Biochemist: The binder covers a largely helical surface of its target, a four-helix bundle protein from the PVC group, and starts as a 74-residue minibinder.

Target, possibly one domain of the protein: MLAEKIERIEDLAVYQTFRKLADEVEKVSREYGLSYRWLRNQTLQASESACAHLTDSAYVEFTSGFLKALYRSRSEARGTMTHLASARDADLLKGGDSLIGRYENAVAELGRLIRHVEEAIELRSMSTRSLHLKKDEKHGATTAAVHHGQAWALPVQA

Starting binder: SEAQLIRFVVRFTAPQFVREHIEAGITDPADIARSAVETYRRLLGKRKEIPAAERRRIVALFGREAREAVAASQ

The two are predicted to dock like this:
Amino acid sequence: MLAEKIERIEDLAVYQTFRKLADEVEKVSREYGLSYRWLRNQTLQASESACAHLTDSAYVEFTSGFLKALYRSRSEARGTMTHLASARDADLLKGGDSLIGRYENAVAELGRLIRHVEEAIELRSMSTRSLHLKKDEKHGATTAAVHHGQAWALPVQA
Amino acid sequence: SEAQLIRFVVRFTAPQFVREHIEAGITDPADIARSAVETYRRLLGKRKEIPAAERRRIVALFGREAREAVAASQ
Repeated sequence: MLAEKIERIEDLAVYQTFRKLADEVEKVSREYGLSYRWLRNQTLQASESACAHLTDSAYVEFTSGFLKALYRSRSEARGTMTHLASARDADLLKGGDSLIGRYENAVAELGRLIRHVEEAIELRSMSTRSLHLKKDEKHGATTAAVHHGQAWALPVQA
Repeated sequence: SEAQLIRFVVRFTAPQFVREHIEAGITDPADIARSAVETYRRLLGKRKEIPAAERRRIVALFGREAREAVAASQ
């Protein structure tokens, strides 16, 4: 039996949705015209950055680095929504409310991933502390302060 | 999709989880894999128990990670 294939971030529905929305932003923003090229550029940069931050793999050594990348992706997606609202309000964009709503739904899905990552970091941190206490009991050594690569704790679940 | 998200999260935590166990003196891959099953179960513990297939996937993943990490330390 072959080893089970591990899923990549690109296989997640939230990434595929962000990718599809960014492609749509590129298409619809072509119609903005020269006077609004600055808004098109801001929107494209934000929508593409949201995708890029999702695929950032710095998290392998530092799980807080992965969480930071997810936060940056969410921030860029929210920035994209702000830019789309400006385009809609300037009558540059037909169907803008629908596009903004689809982004909002995708951001909510990213929020679920973020919550799972935050919880996993907290559980791992608690497990690491337990391991260090066991080690100190066995060796009788002076206990060092809690030591981990990032002093990040998961928020209390609502 | 919940299972998909959890499998993804477990994958990204595995190397550091293993490293922390080795640093604490736990180098037997089977022991590390059992610790991973308990930790992963606690992640799901307020919702549901780990299905047997998911338990096997966790054991295989962390066993491989632990064996590779021990080999690299030689």

How do they meet?

Structural biologist: Mostly through the binder's first helix, which runs from the target's I6 and L12, past H116, to R124 and L131. The second helix lies beside the target's L123. All structures here are predicted, and effects on binding are read from those models rather than measured.

Biochemist: What does R11M do in the first helix?

Structural biologist: The binder's R11 rests against the target's I6. The variant comes out ahead in the prediction and becomes the baseline. M11 has no consistent partner, but the binder shifts, bringing its F8 to the target's I6 and its T13 to the target's F66. The benefit may come from that repositioning.

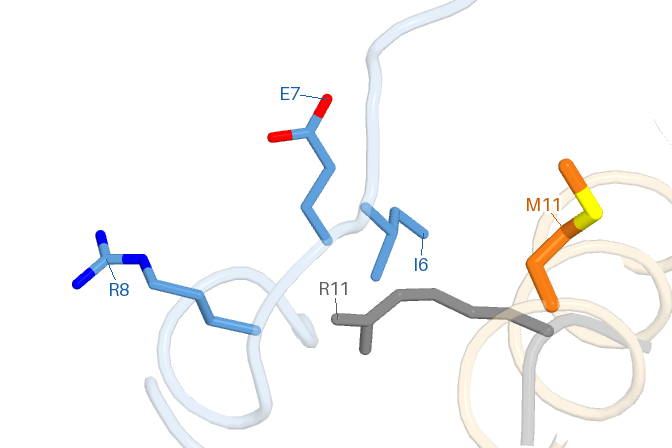
R11M near the target's I6, E7 and R8, with the old side chain gray, the new one orange and target residues blue. These views use one predicted model apiece and draw its polar contacts as dashes; the discussion ignores those that don't recur across predictions.

Biochemist: And I6K, at the binder's own I6?

Structural biologist: That isoleucine, also in the first helix, touches the target's H116. Predicted affinity is higher with lysine, so it is kept. K6 still touches H116, while the binder moves and its V9, F12 and T13 meet the target's F62. Lysine may suit a partly exposed site, offering a hydrocarbon stem to the ring and a charged tip to water.

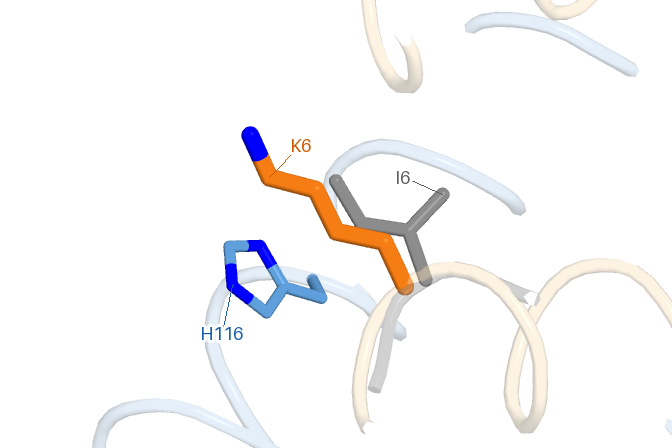
I6K beside the target's H116.

Biochemist: What about L5I next door?

Structural biologist: The binder's L5 sits against the target's L12, L113 and H116. The replacement is predicted to be neutral, and leucine stays. Isoleucine, which branches closer to the backbone, only grazes those residues, so some looseness seems tolerable here.

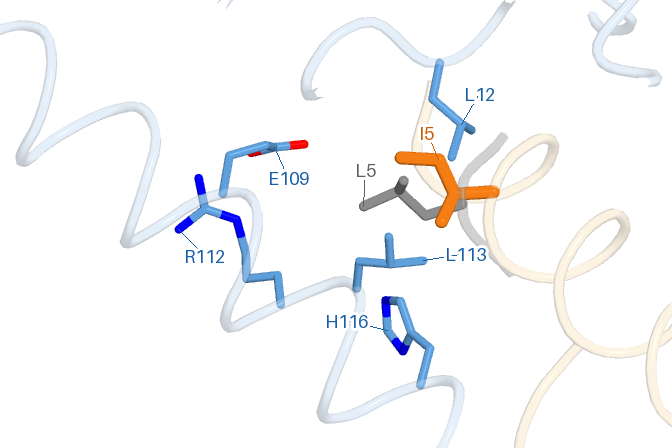
L5I with the target's L12, L113 and H116.

Biochemist: How does T39F fare in the second helix?

Structural biologist: The binder's T39 touches the target's L123 and hydrogen-bonds to its S127. This variant ranks far worse. The ring reaches the target's A120, L123 and R124, but the hydrogen bond goes, and the binder shifts away from F62. Extra nonpolar bulk apparently cannot replace a small polar group here.

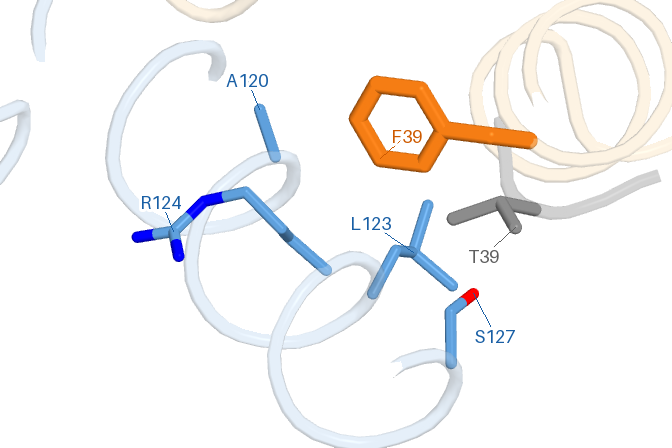
T39F among the target's A120, L123, R124 and S127.

Biochemist: Back in the first helix, what happens with E20D?

Structural biologist: The binder's E20 forms a salt bridge with the target's R124 and a hydrogen bond with its T128. The ranking hardly moves, so glutamate remains. The shorter aspartate keeps the T128 bond but loses the bridge, and the binder's T39 loses its bond to S127. Neither lost link looks indispensable in this model.

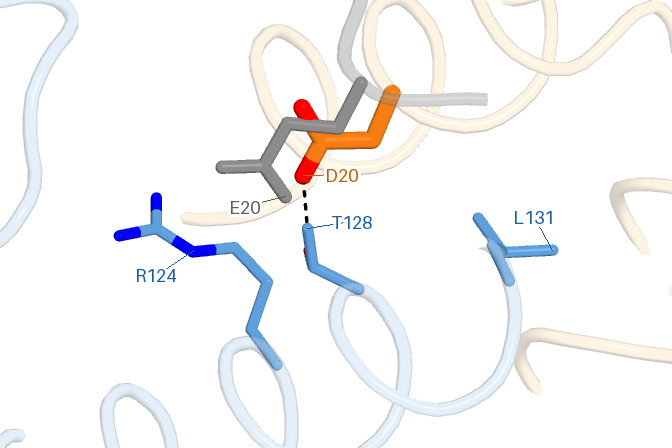
E20D near the target's R124, T128 and L131.

Biochemist: And F12R, on the same helix?

Structural biologist: The binder's F12 lies against the target's A58 and F62. Arginine is predicted to be beneficial and joins the baseline. It touches the target's F62 and F66 and hydrogen-bonds to the backbone of V60. A flexible chain may fit between those aromatic residues better than a rigid ring.

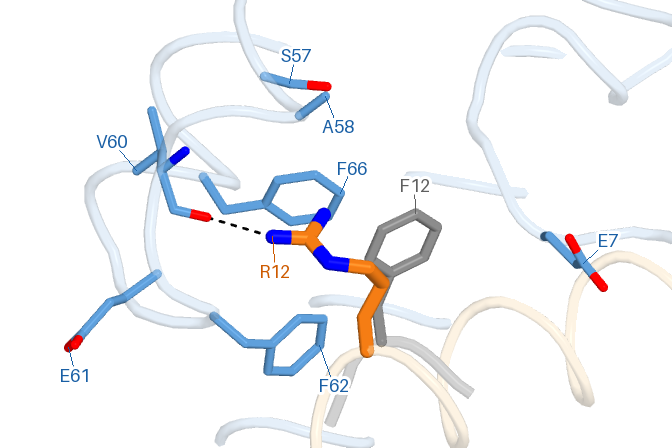
F12R with the target's A58, V60, F62 and F66.

Biochemist: What does E20D do with R12 in place?

Structural biologist: The binder's E20 still engages the target's R124 and T128. Predicted affinity is again about level, and E20 stays. This time aspartate keeps both the salt bridge and the hydrogen bond, suggesting that either acid can serve.

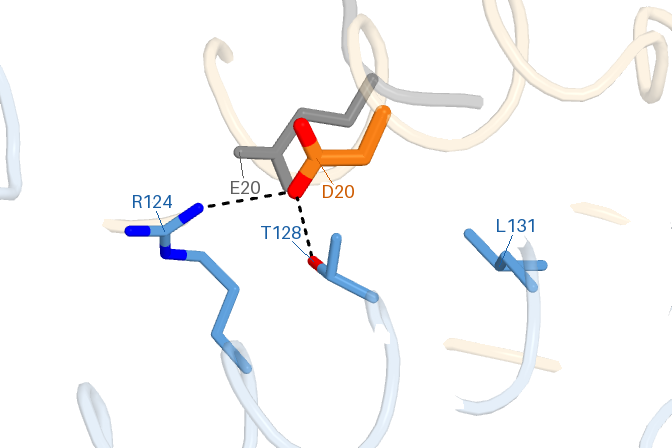
E20D beside the target's R124 and T128.

Biochemist: What about the reversal, K6I?

Structural biologist: The binder's K6 leans on the target's H116. Restoring isoleucine comes out behind in the prediction, so lysine is retained. The H116 contact survives, while farther away the binder's A24 and Y40 lose contacts and its R42 and L43 gain some. Both comparisons favor lysine, though the local contacts do not show why.

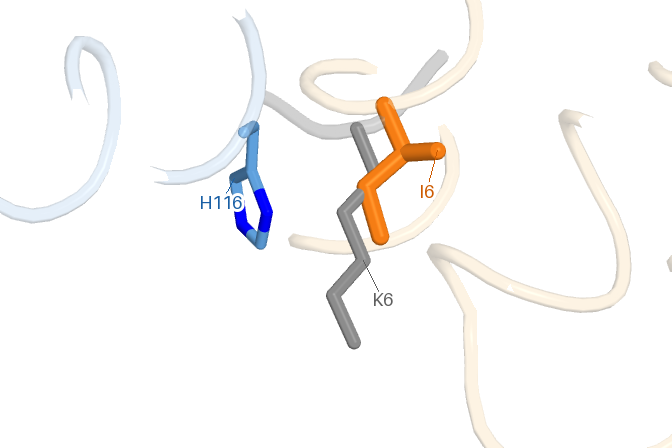
K6I next to the target's H116.

Biochemist: And R12L?

Structural biologist: The binder's R12 touches the target's F62 and F66 and bonds to the V60 backbone. Leucine ranks about the same and is not adopted. It gives up the hydrogen bond but touches both rings. Reaching F66, which F12 did not do, may therefore matter more than the charge or the bond.

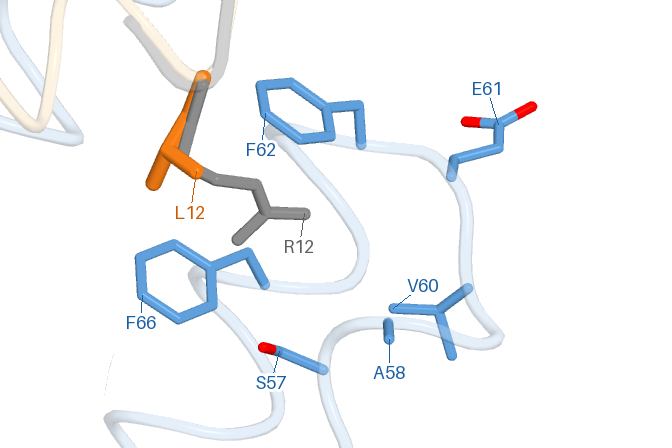
R12L with the target's V60, F62 and F66.

Biochemist: What does T39A do?

Structural biologist: It trims the binder threonine that meets the target's L123 and S127. Predicted affinity is much lower. Alanine only brushes L123 and has no hydroxyl for S127, and the binder's Y40 loses the target's A120. Both the lost bulk and the lost polarity could contribute.

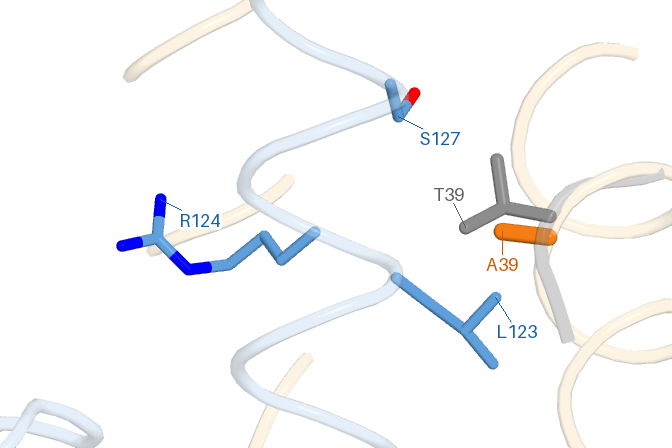
T39A near the target's L123, R124 and S127.

Biochemist: How about V9L, in the first helix?

Structural biologist: The binder's V9 nestles among the target's F62, H116 and V117. The variant falls far behind in the prediction. Leucine touches the same residues, but the binder's L5 loses the target's L12 and R112, and K6 loses H116. The larger side chain probably props this end of the helix away from the surface.

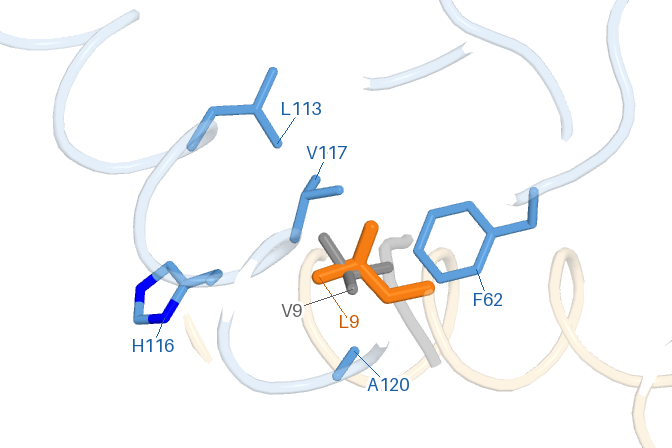
V9L among the target's F62, H116 and V117.

Biochemist: And E2Q, at the start of that helix?

Structural biologist: The binder's E2 makes a salt bridge with the target's R115 and a hydrogen bond with its H116. Glutamine is predicted to make little difference, so E2 is retained. The amide loses the bridge, keeps the H116 bond and touches the target's R112. The negative charge seems optional.

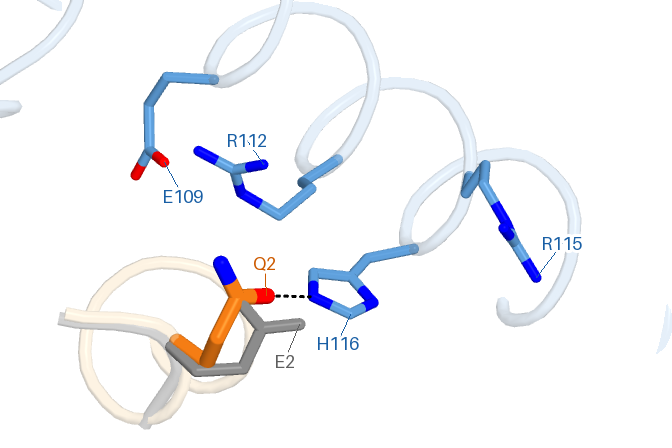
E2Q with the target's R112, R115 and H116.

Biochemist: What happens with T13H, midway along the helix?

Structural biologist: The binder's T13 touches the target's F62. Histidine is predicted to be strongly deleterious. It hydrogen-bonds to the target's T63 and reaches F66, but the binder shifts, and its V9 and R12 come off F62. The ring is probably too large to fit without disturbing its neighbors.

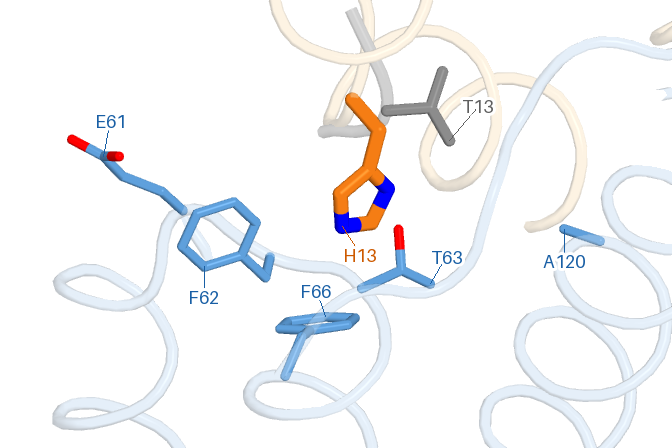
T13H near the target's F62, T63 and F66.

Biochemist: And L43E, in the second helix?

Structural biologist: The binder's L43 rests on the target's H116 and E119. With glutamate, the design ranks much worse. A nonpolar contact gives way to a negative charge close to E119, so repulsion is a likely cause.

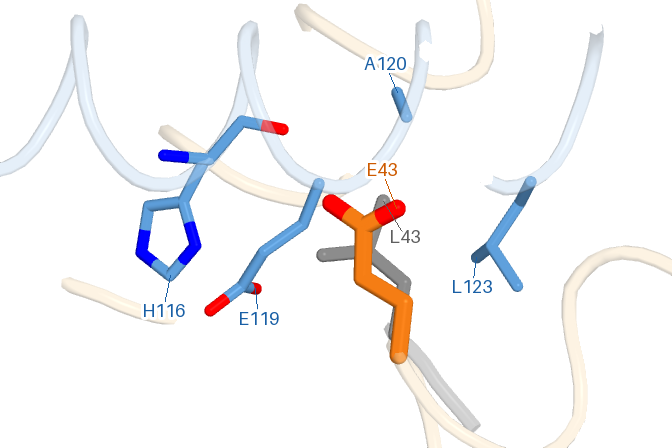
L43E beside the target's H116 and E119.

Biochemist: What about T39V?

Structural biologist: The baseline still has the binder's T39 against the target's L123 and bonded to S127. Predicted affinity drops sharply. Valine is nearly the same shape and keeps the L123 contact, but has a methyl in place of the hydroxyl. Since phenylalanine and alanine also lack that group, polarity is the likeliest common factor. The S127 bond alone may not explain it, because an E20D variant loses that bond at no evident cost.

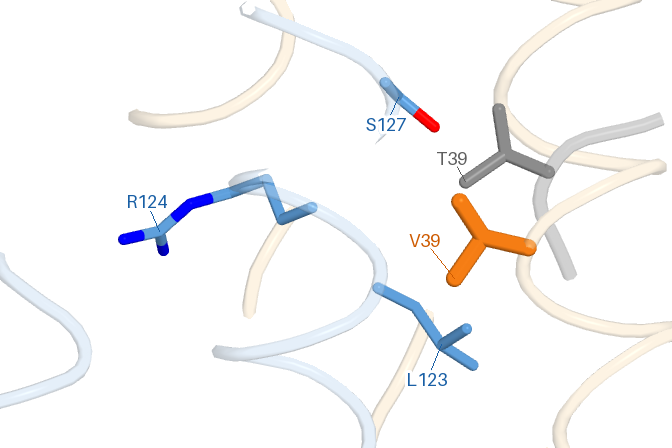
T39V with the target's L123, R124 and S127.

Biochemist: How does I26M fare, in the loop after the first helix?

Structural biologist: The binder's I26 makes only glancing contact with the target's L131. Methionine ranks better and is carried forward. It settles against L131, probably helped by its longer reach. Nearby, the binder's H21 gains a hydrogen bond to the target's S127 and contact with T128, while E20 loses its T128 bond and lies closer along R124.

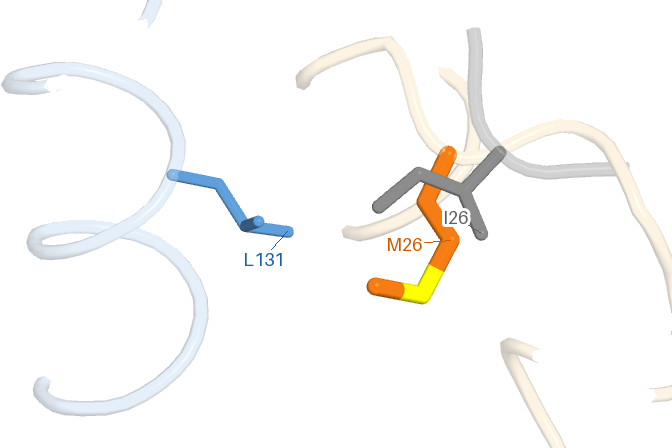
I26M next to the target's L131.

Biochemist: And E49P?

Structural biologist: The binder's E49 is in a loop, with no lasting contact with the target. The predicted effect is neutral, and glutamate stays. Proline finds no partner either, and the loop seems to accommodate its stiffness.

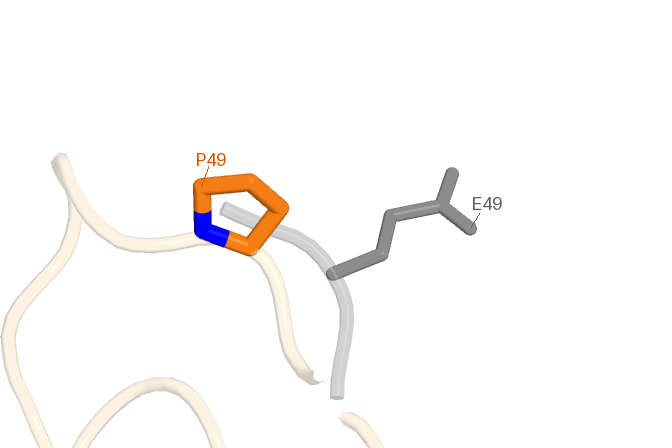
E49P, with no target residue close enough to be drawn.

Biochemist: Which design is best overall?

Structural biologist: The one carrying I6K/R11M/F12R/I26M. It ranks far better than the start, and its interface is predicted with confidence.

Final binder: SEAQLKRFVVMRTAPQFVREHIEAGMTDPADIARSAVETYRRLLGKRKEIPAAERRRIVALFGREAREAVAASQ

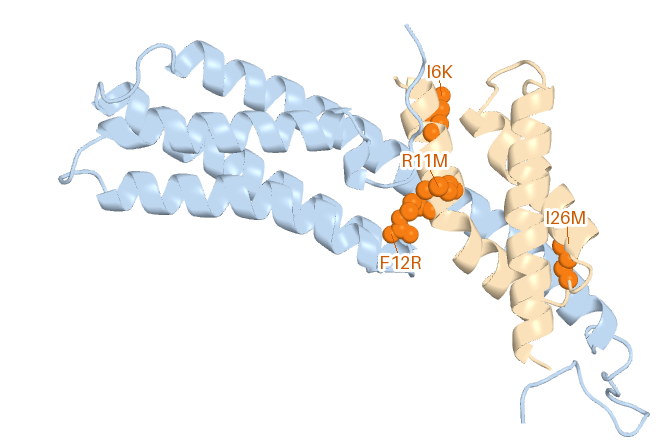
The final complex, with the target pale blue, the binder pale orange and the side chains that differ from the start as orange spheres.

Biochemist: So what does this target want from a binder?

Structural biologist: The predictions favor a closely fitted first helix with a nonpolar face. The binder's L5 and F8 cover the patch around the target's L12, and a compact V9 fits against its H116 and V117. Binder position 6 favors lysine over isoleucine, and position 11 methionine over arginine. At position 12, arginine or leucine can reach the target's F66.

Toward the edges, the models accept glutamate or glutamine at binder position 2, bonding to the target's H116, and either acid at position 20, near its R124. They favor a long nonpolar side chain at 26 for the target's L131. On the second helix, they prefer threonine at 39, beside the target's L123 and S127, and leucine at 43. In the final model, the binder's H21 and S35 supply the hydrogen bonds to S127, and Y40 lies against the target's A120 and L123.

The predictions argue against extra bulk at binder positions 9 and 13, a nonpolar replacement at 39, and an acid at 43, facing the target's E119.